# Fitting a nanobody to the surface of a BrnT toxin

A protein surface that mixes charged side chains, exposed backbone and greasy patches poses an awkward chemical problem. A binder must cover the nonpolar parts while offering new partners to any polar groups it shields from water. The site studied here, on a BrnT family toxin from a Poribacteria bacterium, presented that mixture to a 125-residue nanobody.

Target sequence: MSVQWRFSWDPRKNQINIVKHHVSFSKAAKIFDGPRLEKEDTRRDYGEKRMLALGRSEGRILRVVYTRRSSSIRIISARKANTHERAEYIRRIQSF

Starting nanobody: QVQLQESGGGLVQPGGSLRLSCAASGFTISNYIMGWFRQAPGKEREFVAASSFGGRRTNYADSVKGRFTISTDNAKNTVYLQMNSLNSGDTAVYYCAAVNVIDLDLYPPENYDYWGQGTQVTVSS

Folding the sequences together gives this model.
Amino acid sequence: MSVQWRFSWDPRKNQINIVKHHVSFSKAAKIFDGPRLEKEDTRRDYGEKRMLALGRSEGRILRVVYTRRSSSIRIISARKANTHERAEYIRRIQSF
Amino acid sequence: QVQLQESGGGLVQPGGSLRLSCAASGFTISNYIMGWFRQAPGKEREFVAASSFGGRRTNYADSVKGRFTISTDNAKNTVYLQMNSLNSGDTAVYYCAAVNVIDLDLYPPENYDYWGQGTQVTVSS
């Protein structure tokens, strides 16, 4: 059987993210329903593998930081993609 | 809920043909990389073929090029694997797989998120 993803997050971090970036983690989770451009976040040693994802949610392209736990996805942060990130996502989707 | 359901496996003679089907539910295959993998007894699961954007791009393992064709029917949300000129080396359980991360290496099974249960293909005289 295929894995059915569950989403989780720290509710306090979600609230901070809404205030700071105007993006809820529930809306960030929607990027996983469509094509994503991903890479591993190697900016620090987090003690776990963190991923940077660009994907579309409700007409916007978002940048989502997450980690994968067996059959769940833990969302760490999310924001709107900047101009460069959006252009890269669109370019990669067109060549896909 | 996402599900992949393979069908069409069976027993076939060397040189014969078989078409596998993988029906998807819970997502639209045109937004996914759809892949076929196979696993012979005692061996690791290996890449066979993949199709992106509902058939816009296709990729094949060297061992099956020219003999196997991956295709899609977006209206039925189904991906197919047409297998021709089968030989004993093609005996395996065949799995359908899916992922919606773009720009990935297609060969590692760990890069795919969704899997079917598999269908047995046996090539014997």

All structures and binding outcomes below were predicted by computer, not measured in a laboratory. Residues are numbered sequentially along each chain, rather than by an antibody scheme. Each mutant was built from, and compared with, the best design so far, called the baseline.

## 1. D113E

With D113E introduced, the predicted affinity for the target fell sharply. In the baseline, Asp113 of the binder's CDR3 loop lay against target Trp5 and formed a salt bridge with target Arg68. Glutamate keeps the charge but reaches one carbon farther, which may have spoiled that fit. The mutant could not be placed reliably on the target and was dropped.

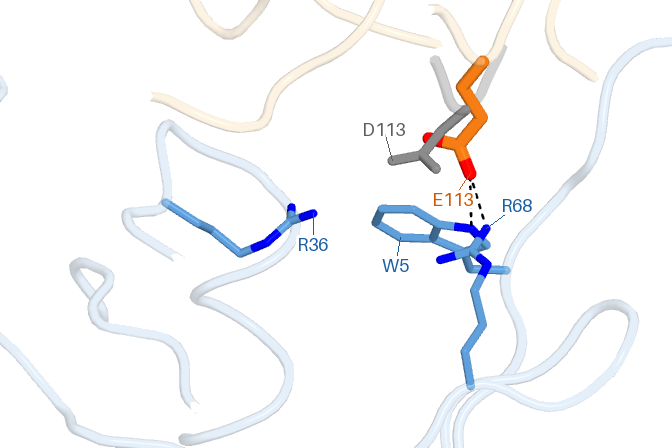
D113E near target Trp5, Arg36 and Arg68, with the old side chain in gray, the new one in orange and target residues in blue. Throughout, dashed lines are the polar contacts of just the one model drawn; the text follows the consensus of the predictions, so the two can differ.

## 2. R57Q/D113N/Y114W

The R57Q/D113N/Y114W mutant was predicted to bind less strongly than the baseline. Arg57, in CDR2, had touched target Phe96 and hydrogen-bonded to the backbone of target Ser95. Tyr114, in CDR3, had rested on target Ser2 and Val3 and hydrogen-bonded to Trp5. Removing the charge of binder Asp113 was one plausible cost, but no dependable structure emerged and the replacements could not be judged separately. None was kept.

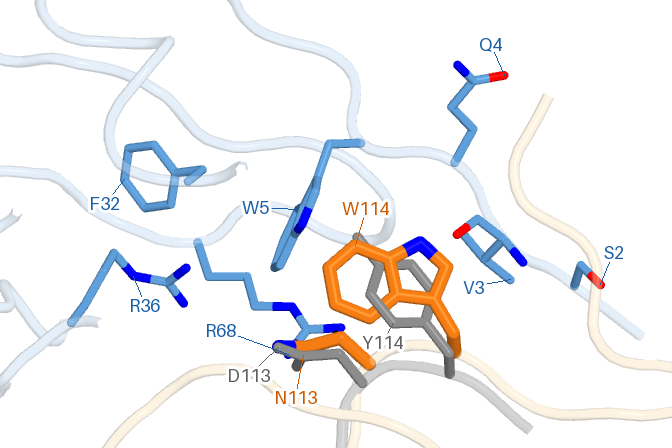
Y114W and D113N with target Ser2, Val3, Gln4, Trp5 and Arg68.

## 3. S52V/R56E/V101Q

S52V/R56E/V101Q came out as strongly affinity-reducing in the prediction. In CDR2, Ser52 had touched target Phe96 and Arg56 had hydrogen-bonded to its backbone, while Val101 in CDR3 leaned on target Glu38. A glutamate side chain cannot donate that hydrogen bond, and the other replacements added bulk. With the mutant's position on the target uncertain, these remained possible causes only, and the baseline stood.

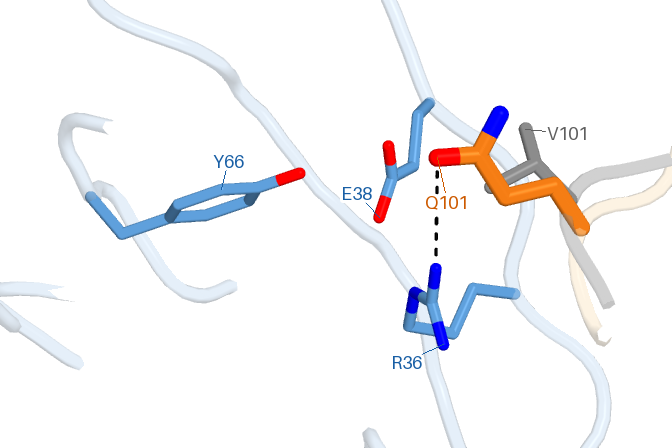
V101Q beside target Arg36, Glu38 and Tyr66.

## 4. N100D/I102T/Y114L

In terms of modelled binding, N100D/I102T/Y114L made the nanobody far inferior to the baseline. In CDR3, Asn100 had hydrogen-bonded to the backbone of target Phe32 and Gly34, and Ile102 had nestled among target residues including Leu37, Ile93 and Phe96. Aspartate lacks asparagine's donor group, threonine offers less greasy surface, and leucine cannot reproduce tyrosine's hydrogen bond to target Trp5. Any of these could have mattered. The mutant gave no trustworthy complex and was discarded.

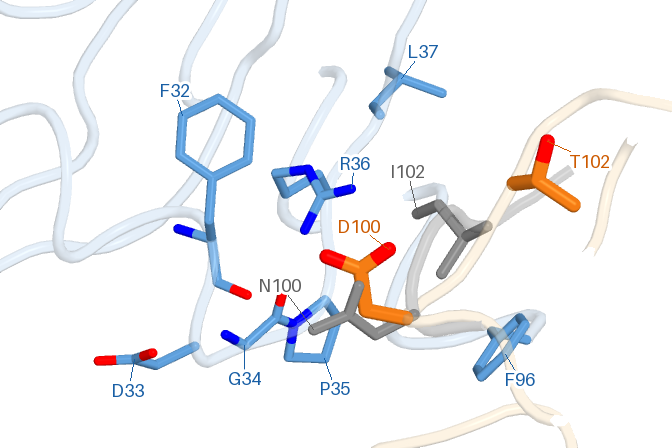
N100D and I102T laid onto the earlier design's pose, with target Phe32, Gly34, Arg36, Leu37 and Phe96.

## 5. D103N

The binder was altered by D103N, and its predicted grip tightened greatly. Asp103, in CDR3, had formed a salt bridge with target Arg92. Asn103 instead settled against target Leu37 and hydrogen-bonded to the backbone of Glu38, while binder Ile102 stopped packing against target Arg36.

An exposed salt bridge often earns little, because water already serves both charges well. A neutral amide is cheaper to bury and can donate a hydrogen bond, which probably suited this target strand better. The mutant became the baseline.

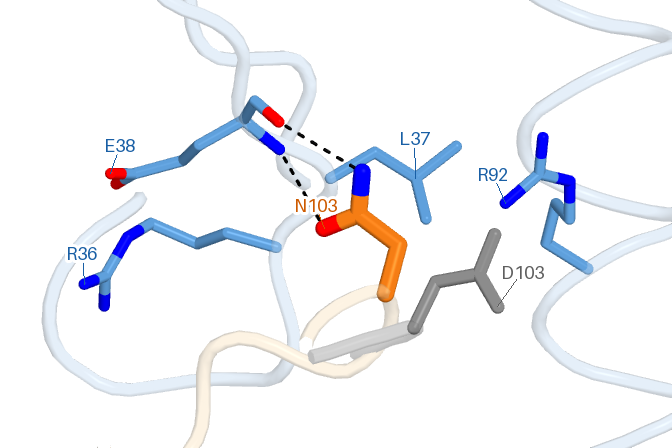
D103N with target Arg36, Leu37, Glu38 and Arg92.

## 6. V99N

V99N left the binder likely looser than the baseline, according to the prediction. Neither residue at this CDR3 position made lasting contact with the target. Even so, binder Phe53 lost touch with target Ile93, and binder Arg56 lost its hydrogen bond to the backbone of target Phe96. Valine may have supported the binding loops from within, and it was retained.

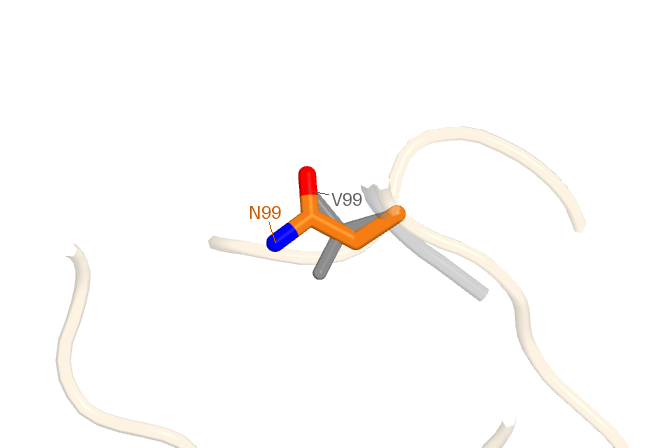
V99N, with no target residue close enough to be drawn.

## 7. I33V

Once I33V was introduced, computed affinity fell. Ile33, in CDR1, had pressed against target Phe96. Valine, one carbon smaller, still reached it, but binder Arg56 lost its hydrogen bond to that residue's backbone. The shorter side chain may have held the end of the target chain less snugly. Isoleucine stayed.

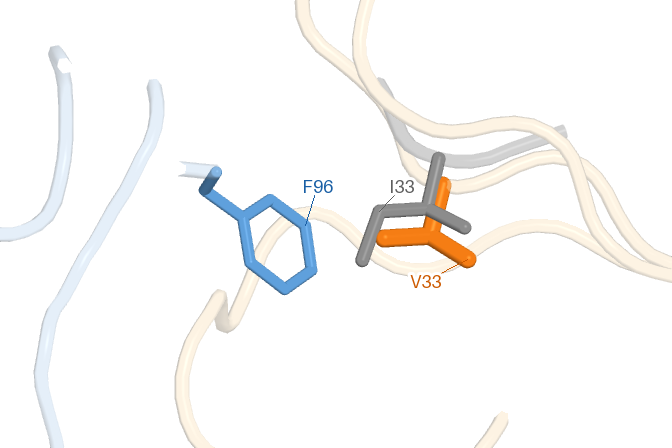
I33V next to target Phe96.

## 8. F53P

The F53P mutant seemed, in the modelling, to bind about as strongly as the baseline. Phe53, in CDR2, had spanned target Pro35, Ile93 and Phe96. Proline reached only Phe96, but binder Asn31 now met target Pro35. That contact, or a stiffer loop, may have offset the loss of the aromatic ring. With no clear gain, the baseline was unchanged.

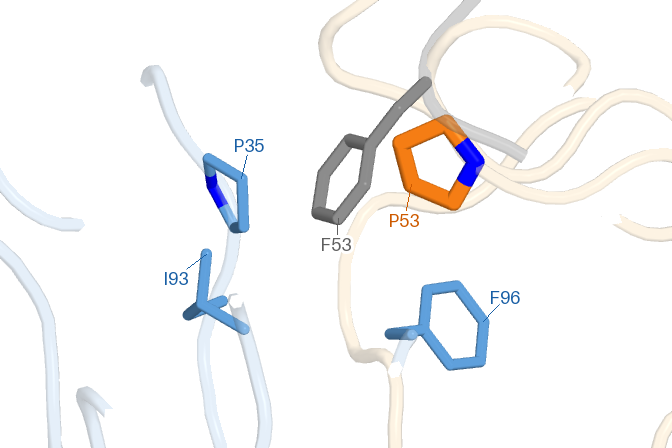
F53P with target Pro35, Ile93 and Phe96.

## 9. R57K/L106P/D113E

The predicted effect of R57K/L106P/D113E was a large reduction in affinity. Binder Arg57 had engaged target Ser95 and Phe96, and binder Asp113 had paired with target Arg68. Leu106 had no consistent target partner, though proline there could have reshaped CDR3. D113E was a natural suspect, having done badly alone, but no convincing complex emerged and the others could not be cleared. The set was dropped.

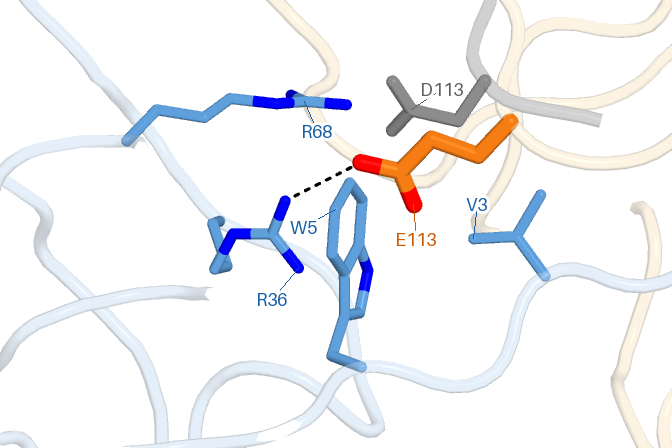
D113E with target Val3, Trp5, Arg36 and Arg68.

## 10. I33A

For binding the target, I33A was expected to be inferior to the baseline. Unlike isoleucine, alanine at this CDR1 position did not keep hold of target Phe96. Binder Ser52 also lost Phe96, Phe53 lost target Ile93, and Arg57 lost its bond to target Ser95. New contacts from binder Asn31 to target Pro35 and binder Ile102 to target Arg36 apparently did not compensate. As with valine, the result suggested that isoleucine's bulk mattered, and Ile33 remained.

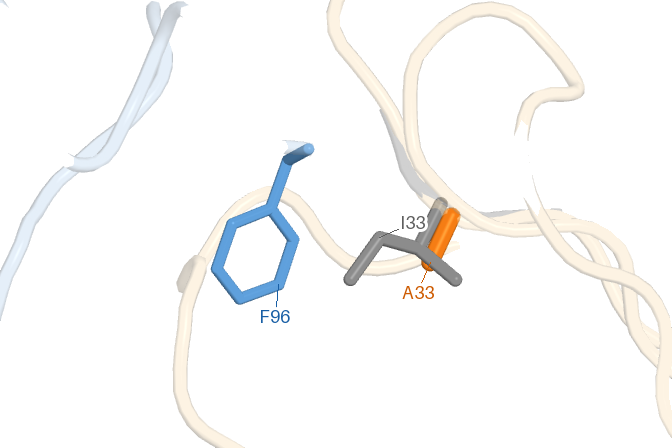
I33A next to target Phe96.

## 11. R56N/N103Y/D113S

The nanobody received R56N/N103Y/D113S, and its modelled hold loosened greatly. Binder Arg56 had hydrogen-bonded to the backbone of target Ile93, Gln94 and Phe96, a long reach for asparagine. Tyrosine may have been too large for the place Asn103 occupied beside target Leu37, and serine could not keep the salt bridge to target Arg68. No reliable binding arrangement was found to test these ideas, and the baseline stood.

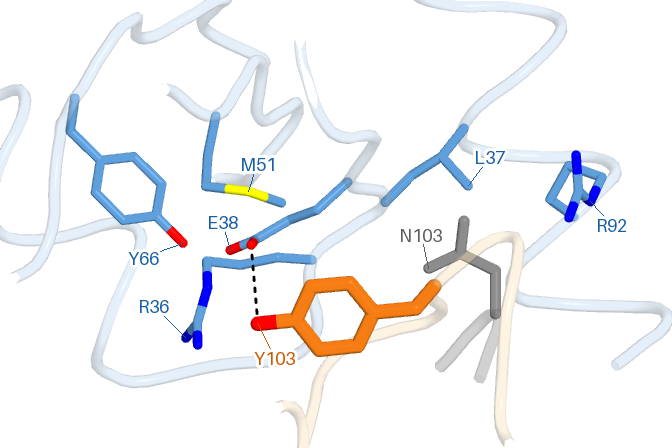
N103Y among target Arg36, Leu37, Glu38, Met51, Tyr66 and Arg92.

## 12. F53P/R57K/P108K

F53P/R57K/P108K gave a binder predicted to be tighter than the baseline. In CDR2, Pro53 touched only target Pro35, and Lys57 stayed against target Phe96 without arginine's hydrogen bond to Ser95. Position 108, in CDR3, had no steady partner before or after. Binder Ala50 and Leu106 closed in on target Phe96, while binder Ile102 left it and Arg56 lost its bond to that backbone. The salt bridge from binder Asp113 to target Arg68 also disappeared.

Repacking around Phe96 may have outweighed those losses. F53P alone had been neutral, so the gain presumably needed at least one of the lysines, though neither was tested alone. All three replacements entered the new baseline.

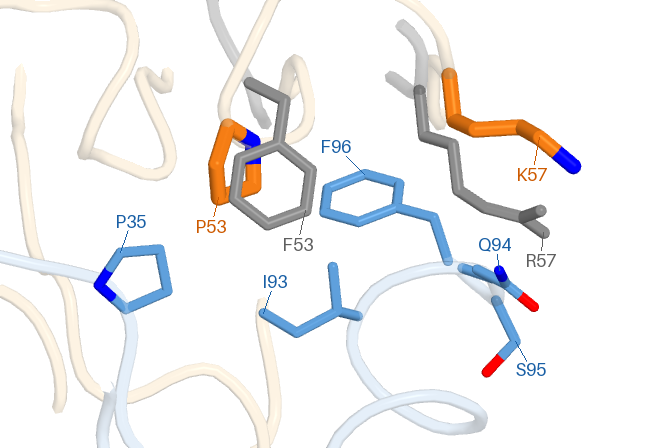
F53P and R57K with target Pro35, Ile93, Gln94, Ser95 and Phe96.

## 13. P53S/N103G/Y114R

With P53S/N103G/Y114R in place, predicted affinity dropped steeply. The nanobody shifted on the target, and Ser53 traded proline's contact with target Pro35 for hydrogen bonds to the backbone of Ser95 and Phe96. Gly103 merely grazed the strand that asparagine had held, and Arg114 brushed target Val3 where tyrosine had rested on Gln4.

Binder Ile102 and Leu104 found new contacts, but Ala50, Ser52 and Lys57 all came away from target Phe96. The new hydrogen bonds seemed a poor exchange for what was lost, and the mutant was set aside.

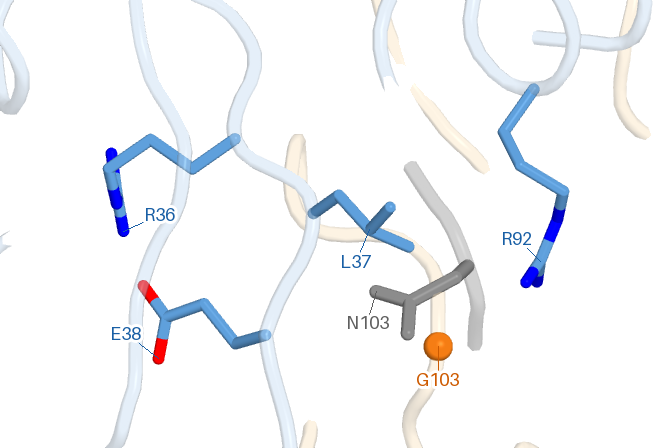
N103G with target Arg36, Leu37, Glu38 and Arg92.

## 14. F27Y/N100R/V101I

The F27Y/N100R/V101I mutant was computed to bind much less strongly than the baseline. Position 27, in CDR1, still had no stable target contact, and Ile101 leaned on target Glu38 as valine had. Arg100 kept some of asparagine's interactions, including backbone pairing with target Arg36, but lost the hydrogen bonds to the Gly34 backbone and the Arg36 side chain. It also brought a positive charge close to that arginine. This was the likeliest cause, although N100R was not isolated. Nothing was carried forward.

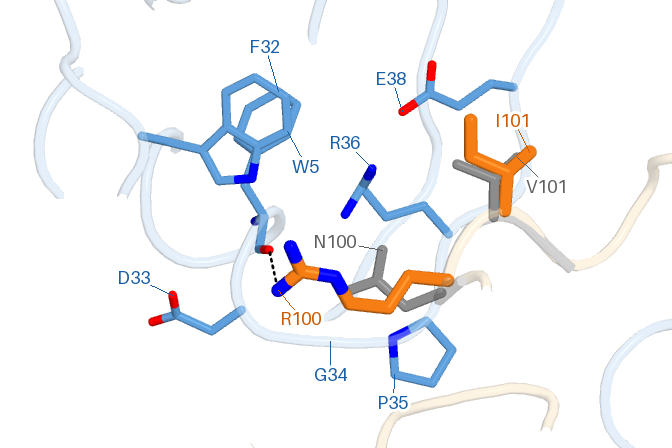
N100R and V101I with target Phe32, Gly34, Pro35, Arg36 and Glu38.

## 15. P53Y

P53Y registered as affinity-reducing in the calculation. Tyrosine kept proline's contact with target Pro35, reached Ile93 and Phe96, and hydrogen-bonded to the Ile93 backbone. Binder Arg56, Ile102 and Asp113 gained contacts too. However, binder Ala50, Lys57 and Leu106 lost target Phe96, suggesting that the large ring disturbed a more favorable arrangement around it. Proline was kept.

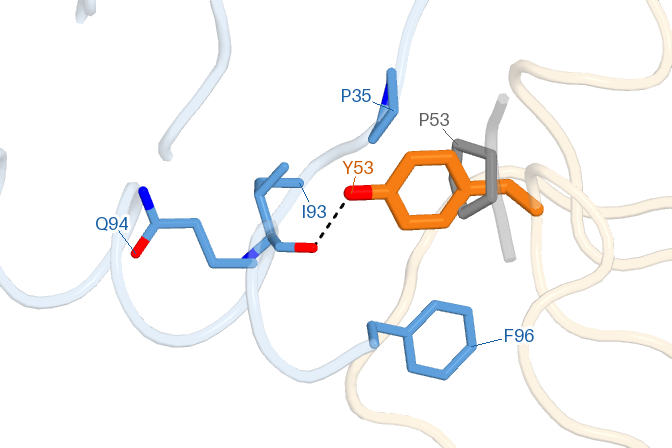
P53Y with target Pro35, Ile93, Gln94 and Phe96.

## 16. T58P/N100Y/I102M

In predicted binding, T58P/N100Y/I102M was far inferior to the baseline. Thr58, in CDR2, had only skimmed target Phe96, whereas binder Asn100 and Ile102 both paired with the backbone of target Arg36. Bulky tyrosine and flexible methionine may have fitted that close approach poorly, and proline may have distorted CDR2. The complex was too uncertain to distinguish these possibilities, and the mutant was dropped.

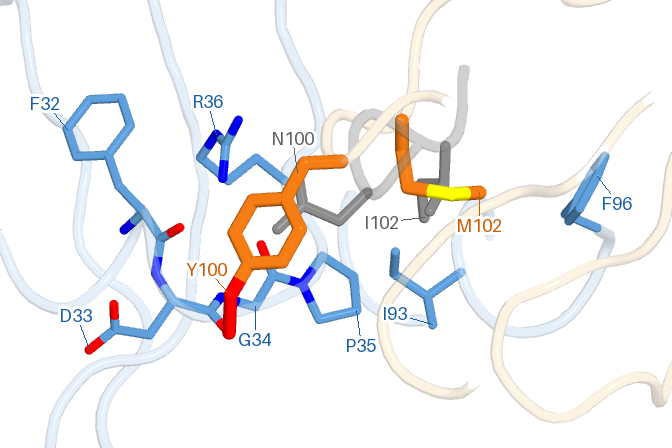
N100Y and I102M with target Phe32, Gly34, Pro35, Arg36, Ile93 and Phe96.

## 17. P53F/K57R/N103D

The binder was changed by P53F/K57R/N103D, and its computed grip weakened greatly. This restored the starting sequence except for Lys108. Asp103 returned to target Arg92, abandoning Leu37 and Glu38. Binder Phe53, Arg56 and Arg57 engaged target Phe96, while Ile33, Ala50 and Leu106 lost it. The result agreed with the earlier benefit of D103N and suggested that Lys108 alone could not sustain the gains. The baseline held.

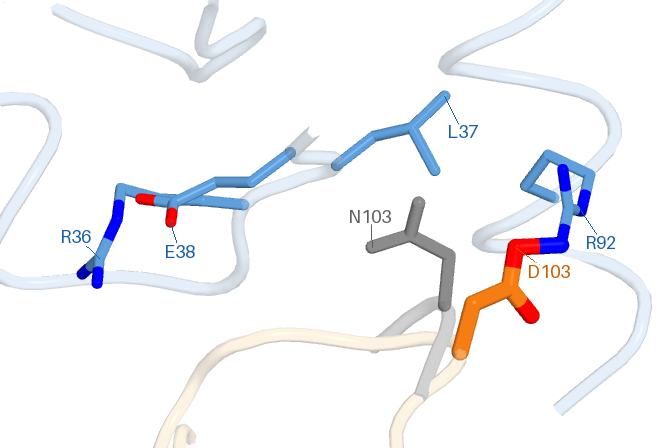
N103D with target Arg36, Leu37, Glu38 and Arg92.

## 18. P53G/V101T/I102V

P53G/V101T/I102V yielded a binder expected to be far looser than the baseline. Binder Pro53 had touched target Pro35, Val101 had met target Glu38, and Ile102 had fitted against target Pro35, Leu37 and Ile93. Each replacement removed nonpolar surface, and glycine also added flexibility. Those losses may have accumulated, but the mutant could not be positioned with confidence. It was not kept.

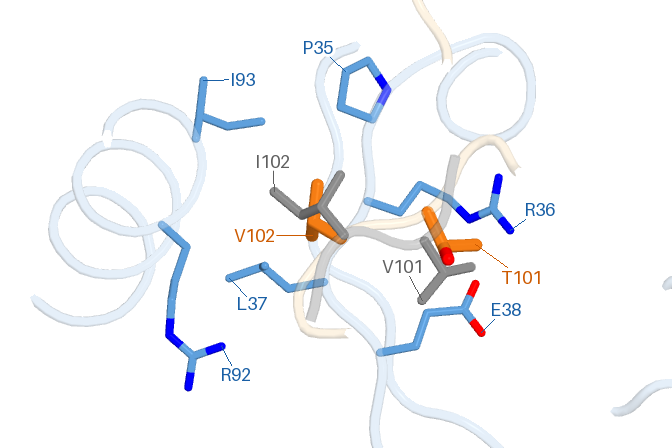
I102V and V101T laid onto the earlier design's pose, with target Pro35, Arg36, Leu37, Glu38 and Ile93.

## The resulting design

The best design was mutant 12, carrying F53P/R57K/D103N/P108K relative to the start. It was predicted to bind far better than the starting nanobody, with moderate confidence in the modelled interface.

Final sequence: QVQLQESGGGLVQPGGSLRLSCAASGFTISNYIMGWFRQAPGKEREFVAASSPGGRKTNYADSVKGRFTISTDNAKNTVYLQMNSLNSGDTAVYYCAAVNVINLDLYKPENYDYWGQGTQVTVSS

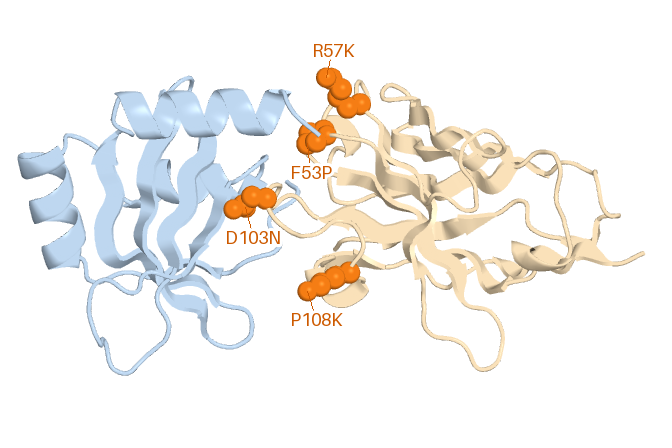
The whole final complex, with the target in pale blue, the binder in pale orange and side chains that differ from the start as orange spheres.

## What this target wants from a binder

The predictions favored a CDR3 lying closely along the target from Phe32 to Glu38. Binder Asn100 and Asn103 supplied compact, neutral amides for backbone hydrogen bonds, with branched, nonpolar Val101 and Ile102 between them. Asparagine over aspartate at 103 was the clearest lesson, since it was tested alone. The preferences at 100 to 102 were inferred from combined replacements.

They also favored surrounding target Phe96, using binder Ile33, Ala50, Ser52, Lys57, Asn59 and Leu106. Position 33 did best with isoleucine's full bulk. Position 53 needed no aromatic ring, as proline against target Pro35 served well, and away from the contact surface valine was preferred to asparagine at 99.

The predictions argued against shrinking Ile33, putting bulky or charged residues at 100, and trimming the nonpolar side chains at 101 and 102. Glutamate at 113 was also disfavored, even though Asp113 made no lasting contact in the final design. Extra contacts and salt bridges were unreliable guides on their own: the favored binder offered neutral hydrogen bonds to the target's backbone and close packing around its terminal phenylalanine.